Q: A loop tyrosine on the target, the ascorbate-specific PTS system EIIA component from Listeria, meets two of this nanobody's binding loops. Here are the chains, each numbered sequentially.

Target: MTSKKIIRIHSYLQKEDMQVLQEHFQMKLVTNRKQAIDKFSEIMNIISENTQITNLSKLELDLLDVLTKQPKKEHIELPEIEFKEQLIVTKKHVNTWQQAIRLGTEVLFQTGCIEKRYTEKIIQNLKAFGPYMVIAPGIVLAHASPKDGVLKDSMAVTVLEEGISFFDRYGEPVRLIFTLAFESKEARRLVEQLMKVVLNEEQVSRILSAKSHKDIYNYTKSAIYE

Starting nanobody: QVQLQESGGGLVQAGGSLRLSCTTSGRTFMIYLMSWFRQAPGEEREFVGAIYLRKGSTYYADSVKGRFTISRDNAKNTFYLQMNSLKTEDTAVYYCAALTLNNLFDFDDGAAYWGQGTQVTVSS

Folding the sequences together gives this model.
Amino acid sequence: MTSKKIIRIHSYLQKEDMQVLQEHFQMKLVTNRKQAIDKFSEIMNIISENTQITNLSKLELDLLDVLTKQPKKEHIELPEIEFKEQLIVTKKHVNTWQQAIRLGTEVLFQTGCIEKRYTEKIIQNLKAFGPYMVIAPGIVLAHASPKDGVLKDSMAVTVLEEGISFFDRYGEPVRLIFTLAFESKEARRLVEQLMKVVLNEEQVSRILSAKSHKDIYNYTKSAIYE
Amino acid sequence: QVQLQESGGGLVQAGGSLRLSCTTSGRTFMIYLMSWFRQAPGEEREFVGAIYLRKGSTYYADSVKGRFTISRDNAKNTFYLQMNSLKTEDTAVYYCAALTLNNLFDFDDGAAYWGQGTQVTVSS
């Protein structure tokens, strides 16, 4: 058990760092899945204090995946949602983060996917809780509770040529917004696939540099479903 | 099942400094964002600042930028709000809040968990 968990963690660390980790953490002691999950923050701190981490965001998510993994299904069908080229929005510039949010929610509203109150709830939540929807540098997963006006499982993608700051100038300007209106449990499973896309710098770069709505749509669909 | 406990509040003179702590326990692996909020009597709750666990990036309300700093100690499951150059208008109950991965995967819109608050009083 311990060797497989160590091997997965080791793929993100240098050899020398792994030796230090074994000494200080006594890696053989992380043999109980429940114990490892309960100690996640402590494990991350030990790793970061004793090693050079090349991609912290990837390590955190992959470790969470390993520690919380459910039994695998042999065949997984991804759900069908309303996501089409017409739900791609591009804009050179916006003046406020509220305007950025409204670009995606407006196309969902005009196509019958959400009510206007869904848009307002997203904005209210950001005002109330801060920039929690900024899930990676420059990237927003805009969402609210589906009971606040989701009519269909749907997604819009907004790409800004000039990024816009969400809440302070010290954060990376947001250029990529996924507007999520997921009512069903099946559609919400797509969030896991979206996170894989978001953490893949190469795929994000392809989306951000795409020349057309059709290309943005095709790159995004391929990244999620293939 | 995340529990939050604020501490470090108290009385301080204007211009002084104070450090608040937020200690987390339970299923802390679910936390991806820690935020600080404050509420003065008769006023709405106000966002103060936040820290993301991934990059340690911090964000602040304009009213506290340059005066307040958020940091974390992963070994102690503790987040800090260092408040410098305090003003009488900083008087409030300060709350920490944890947003969990449930918000990302189950679209649970609220901050999933809140502390009970700690009073900060800034005297002139």

How is each swap judged?

A: Structures and outcomes alike are computed predictions, not measurements. Each step is compared with the current lead, the best design so far. That tyrosine is target Y132, initially touched by binder Y32, L33 and L99.

Q: Binder S57, in CDR2, has no steady target contact. Does S57->Y improve the fit?

A: Yes, predicted binding improves, and this becomes the current lead. The tyrosine finds no steady partner either, so the contacts leave the gain unexplained.

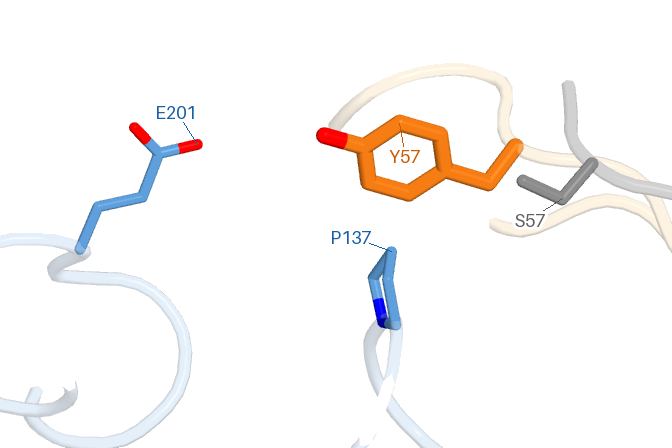
S57->Y with target P137 and E201, showing the old side chain in gray, the new in orange and target residues in blue. Dashes in these pictures mark polar contacts in a single prediction; a bond that most other predictions lack is treated as absent in the text.

Q: Binder L33, in CDR1, rests against target Y132. How would you classify L33->M?

A: As strongly affinity-enhancing in the prediction, and it is kept. Methionine reaches both target P131 and Y132. The pose shifts, bringing binder Y57 against target Y170, though some other contacts go. A flexible, unbranched side chain may follow this loop more easily.

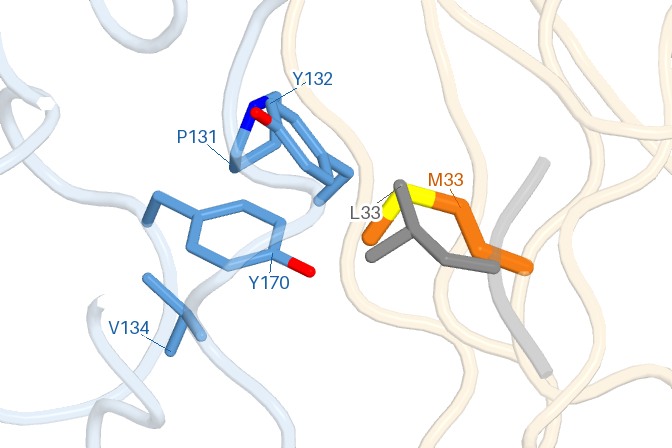
L33->M with target P131, Y132, V134 and Y170.

Q: Binder F107, in CDR3, also lies against target Y132. What does F107->Y do to binding?

A: Predicted binding becomes much weaker. The new ring still meets Y132, but binder Y57 leaves target Y170 and G171. The added hydroxyl may be hard to accommodate without disturbing contacts elsewhere.

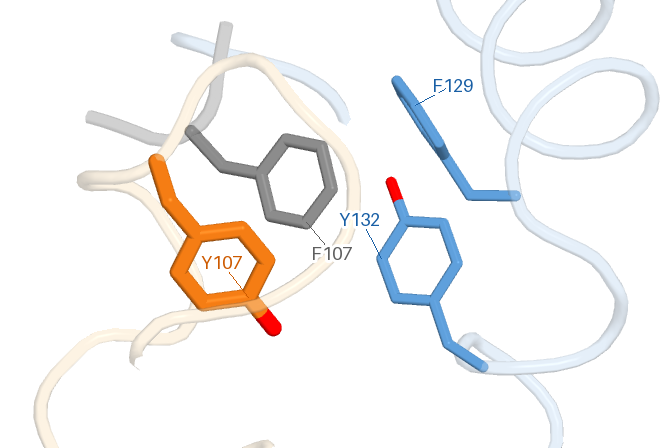
F107->Y with target F129 and Y132.

Q: In the current lead, binder Y57 touches target P137, Y170 and G171. Does Y57->I improve the interface?

A: No, modelled binding worsens sharply. Isoleucine keeps only P137, suggesting that a short, branched hydrophobe cannot span the surface the ring covers.

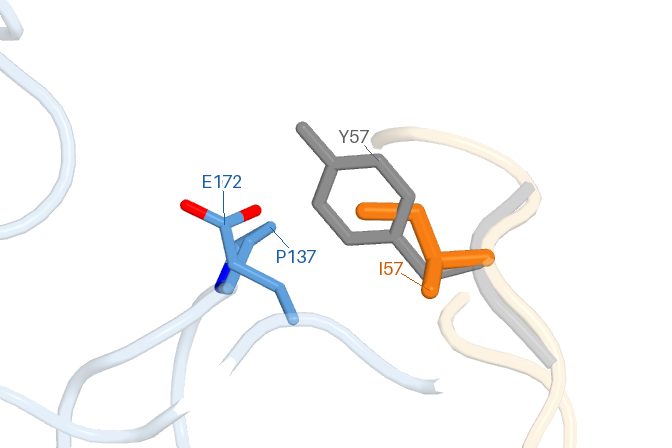
Y57->I with target P137 and E172, the old binder laid onto the new pose.

Q: Binder Y32, in CDR1, hydrogen-bonds to the backbone of target Y132 and leans on I135. Is Y32->F enhancing, reducing or neutral?

A: It greatly reduces predicted affinity. Phenylalanine retains I135, but the hydrogen bond disappears and the pose shifts. Since only the hydroxyl is removed, that bond probably helps hold the nanobody in place.

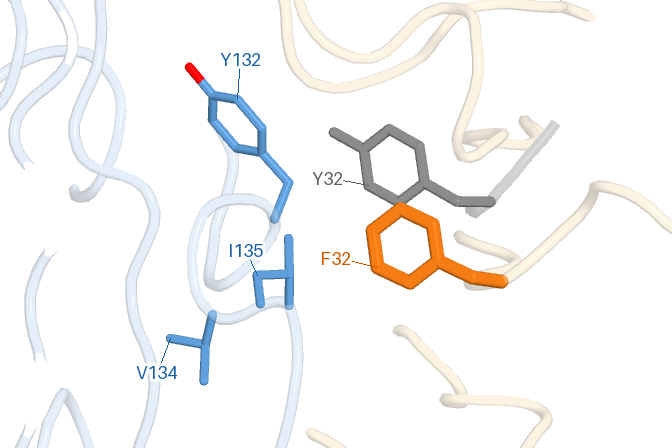
Y32->F with target Y132, V134 and I135.

Q: Binder R54, in CDR2, only grazes target L199. What follows from R54->V?

A: Computed binding becomes much weaker. Valine has no steady contact, and the nanobody adopts a different pose. Arginine's faint contact does not explain so large a loss.

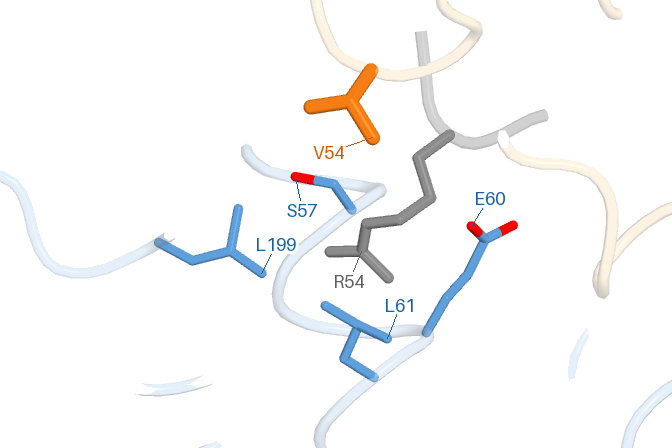
R54->V with target S57, E60, L61 and L199.

Q: Binder T58, also in CDR2, just brushes target Y170. Does T58->I help?

A: No, predicted binding worsens greatly. Isoleucine makes the same marginal contact, and the pose shifts. The contacts offer no clear cause.

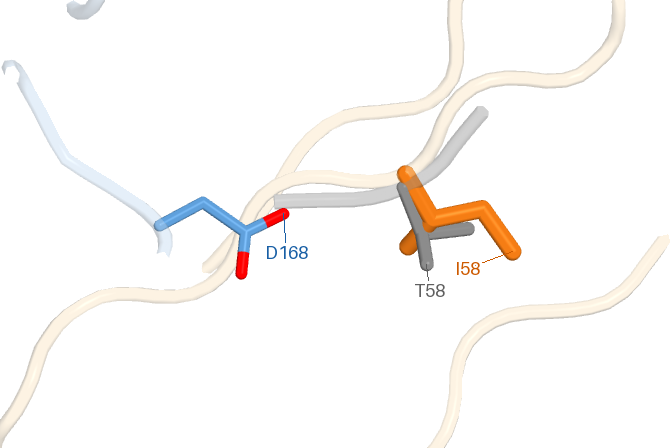
T58->I with target D168, the old binder laid onto the new pose.

Q: Binder F105, in CDR3, sits against target H143, L180, F182, R188 and V191. Where does F105->D fall?

A: About neutral for predicted affinity, so the current lead stays. Aspartate forms a salt bridge with target R188, while binder F107 gains a backbone hydrogen bond to target Y132 and contact with H143. These may offset the lost hydrophobic packing.

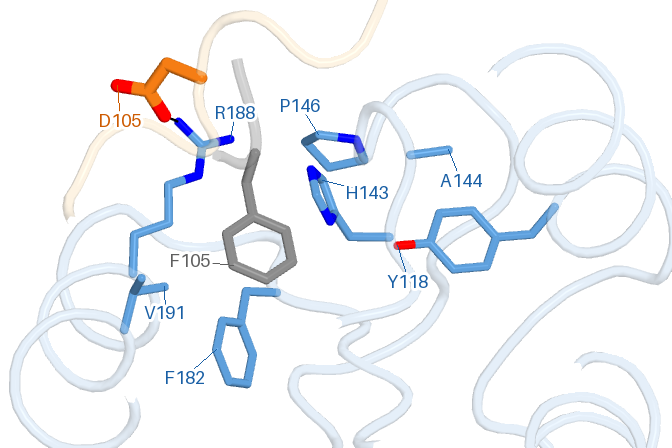
F105->D with target residues including H143, F182, R188 and V191.

Q: What is the consequence of removing that same phenylalanine side chain altogether, with F105->G?

A: Predicted binding becomes stronger, and the swap joins the current lead. The glycine backbone hydrogen-bonds to target H143, and in the shifted pose binder D106 touches and hydrogen-bonds to target Y132. Having no side chain probably lets the loop bend and approach more closely.

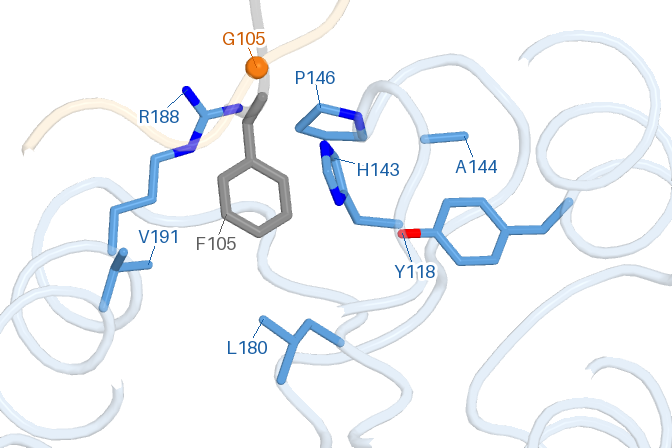
F105->G with target residues including H143, L180, R188 and V191.

Q: Binder Y57 now lies along target Y170 and G171 and hydrogen-bonds to E172. Does Y57->G improve complementarity?

A: No, modelled binding is far worse. Glycine holds none of those contacts, and the pose moves. A new salt bridge from binder K55 to target E201 apparently cannot replace the tyrosine's reach.

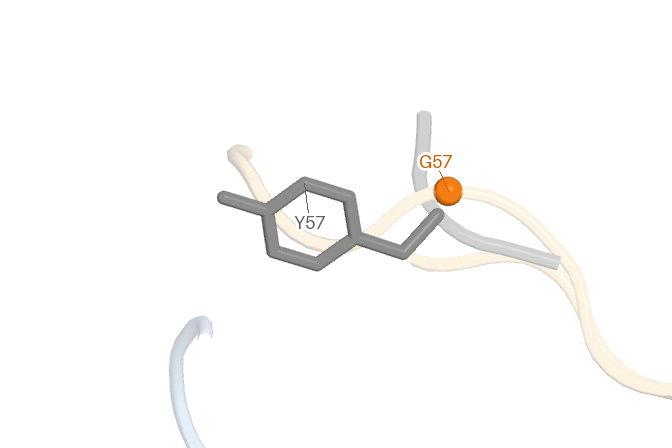
Y57->G, the old binder laid onto the new pose, with no target residue close enough to draw.

Q: Binder F107 now nestles against target F129 and Y132. How does F107->Q rate?

A: Strongly affinity-reducing, by prediction. Glutamine only skims target Y132 and H143, and the pose shifts. Together with the tyrosine swap here, this suggests that the aromatic patch prefers a wholly nonpolar ring.

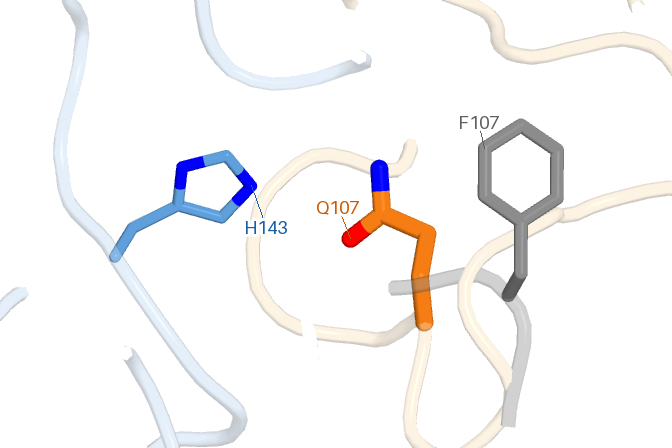
F107->Q with target H143, the old binder laid onto the new pose.

Q: Binder L104, in CDR3, contacts target L141, H143 and V191. What effect does L104->Y have?

A: Binding is expected to become much weaker. Tyrosine meets target H143 and R188 but gives up both aliphatic partners, and binder D106 loses its hydrogen bond to H143. The ring may be too bulky for the space leucine fills.

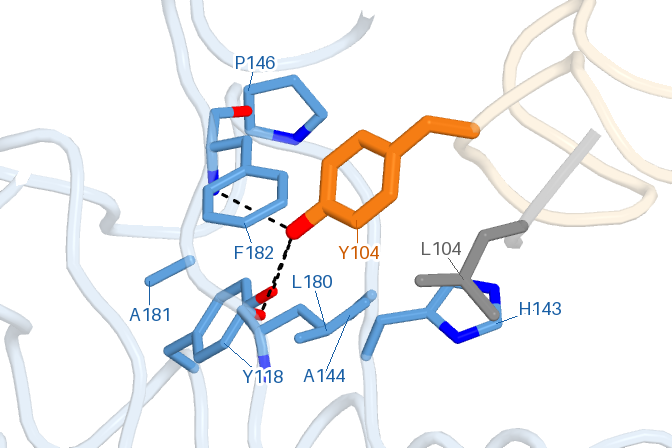
L104->Y with target residues including Y118, H143, L180 and F182.

Q: Binder Y59, in CDR2, covers target G130, P131, F167 and Y170. Does Y59->I fit better?

A: No, predicted binding falls steeply. Isoleucine touches only P131, and as the pose shifts, neighbouring binder Y57 loses target Y170. A broad ring seems necessary to bridge these two target loops.

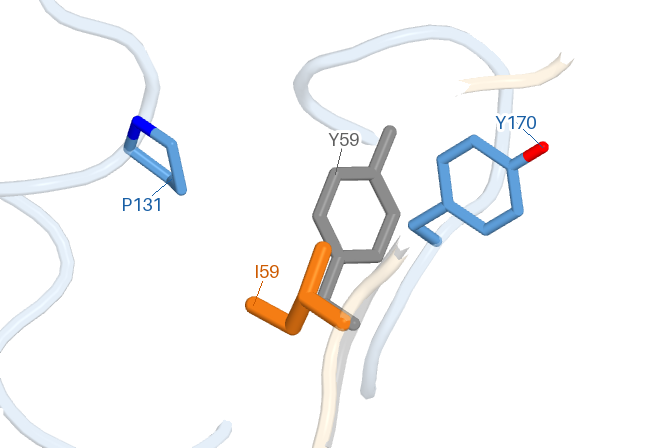
Y59->I with target P131 and Y170, the old binder laid onto the new pose.

Q: Binder Y52, in CDR2, hydrogen-bonds to the backbone of target I135 and presses on I135 and P137. Which class does Y52->Q belong to?

A: Affinity-reducing, by a wide computed margin. Glutamine bonds to the backbone of target V134 instead and touches A136. The pose shifts, and binder G105 and D106 lose hydrogen bonds to target H143 and Y132, respectively. The rigid ring may set a position that CDR3 depends on.

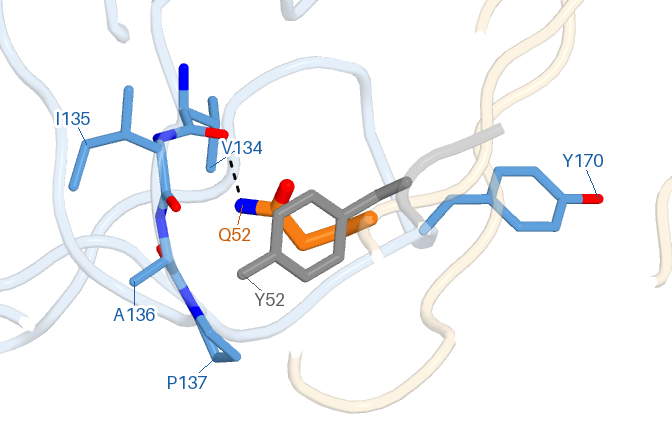
Y52->Q with target V134, I135, A136, P137 and Y170.

Q: Binder G105 bonds through its backbone to target H143. What happens with G105->Y?

A: Predicted binding becomes much weaker. Tyrosine lies against target V191, E192 and M195, but the backbone bond is gone and binder Y57 leaves target Y170 and G171. Bulk here probably costs more in positioning than it adds in packing.

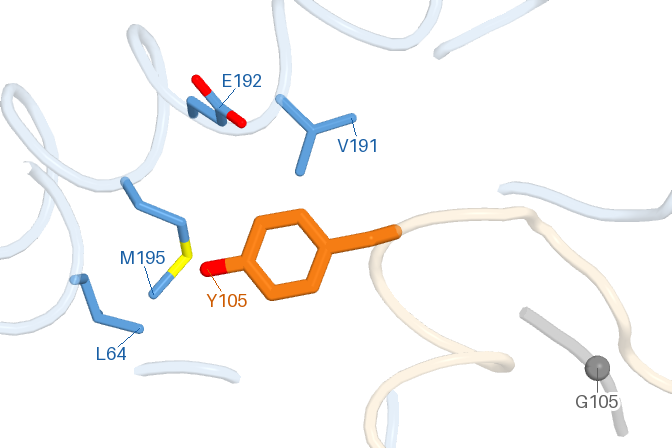
G105->Y with target L64, V191, E192 and M195.

Q: Which design ranks best overall?

A: The one carrying S57->Y, L33->M and F105->G. Its predicted binding is far better than the start's, and its interface is modelled with confidence.

Final nanobody: QVQLQESGGGLVQAGGSLRLSCTTSGRTFMIYMMSWFRQAPGEEREFVGAIYLRKGYTYYADSVKGRFTISRDNAKNTFYLQMNSLKTEDTAVYYCAALTLNNLGDFDDGAAYWGQGTQVTVSS

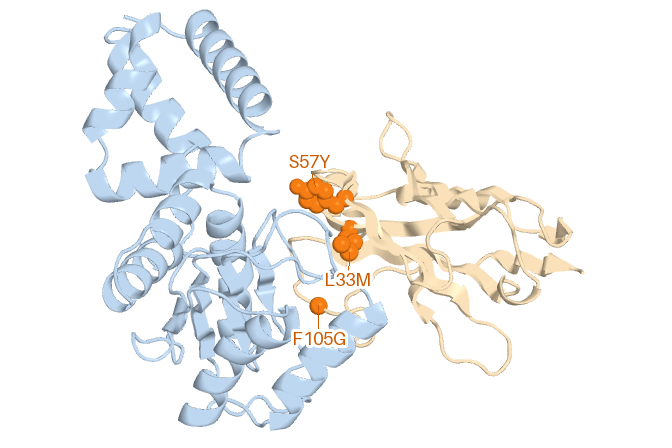
The final complex, with the target pale blue, the binder pale orange and side chains that differ from the start as orange spheres.

Q: What does this target want from a binder?

A: Around target Y132, the predictions favor a hydrogen-bonding tyrosine at binder position 32, a flexible methionine at 33 and a nonpolar phenylalanine at 107. They favor tyrosines at binder 52, 57 and 59, spread over the target loops bearing I135 and Y170. Near target H143, they prefer leucine at binder 104 and glycine at 105.

They disfavor shrinking those CDR2 rings, putting large rings at 104 or 105, removing the hydroxyl at 32 and adding polarity at 107. They also favor keeping binder R54 and T58, where branched hydrophobic replacements fare poorly even though the originals hardly meet the target.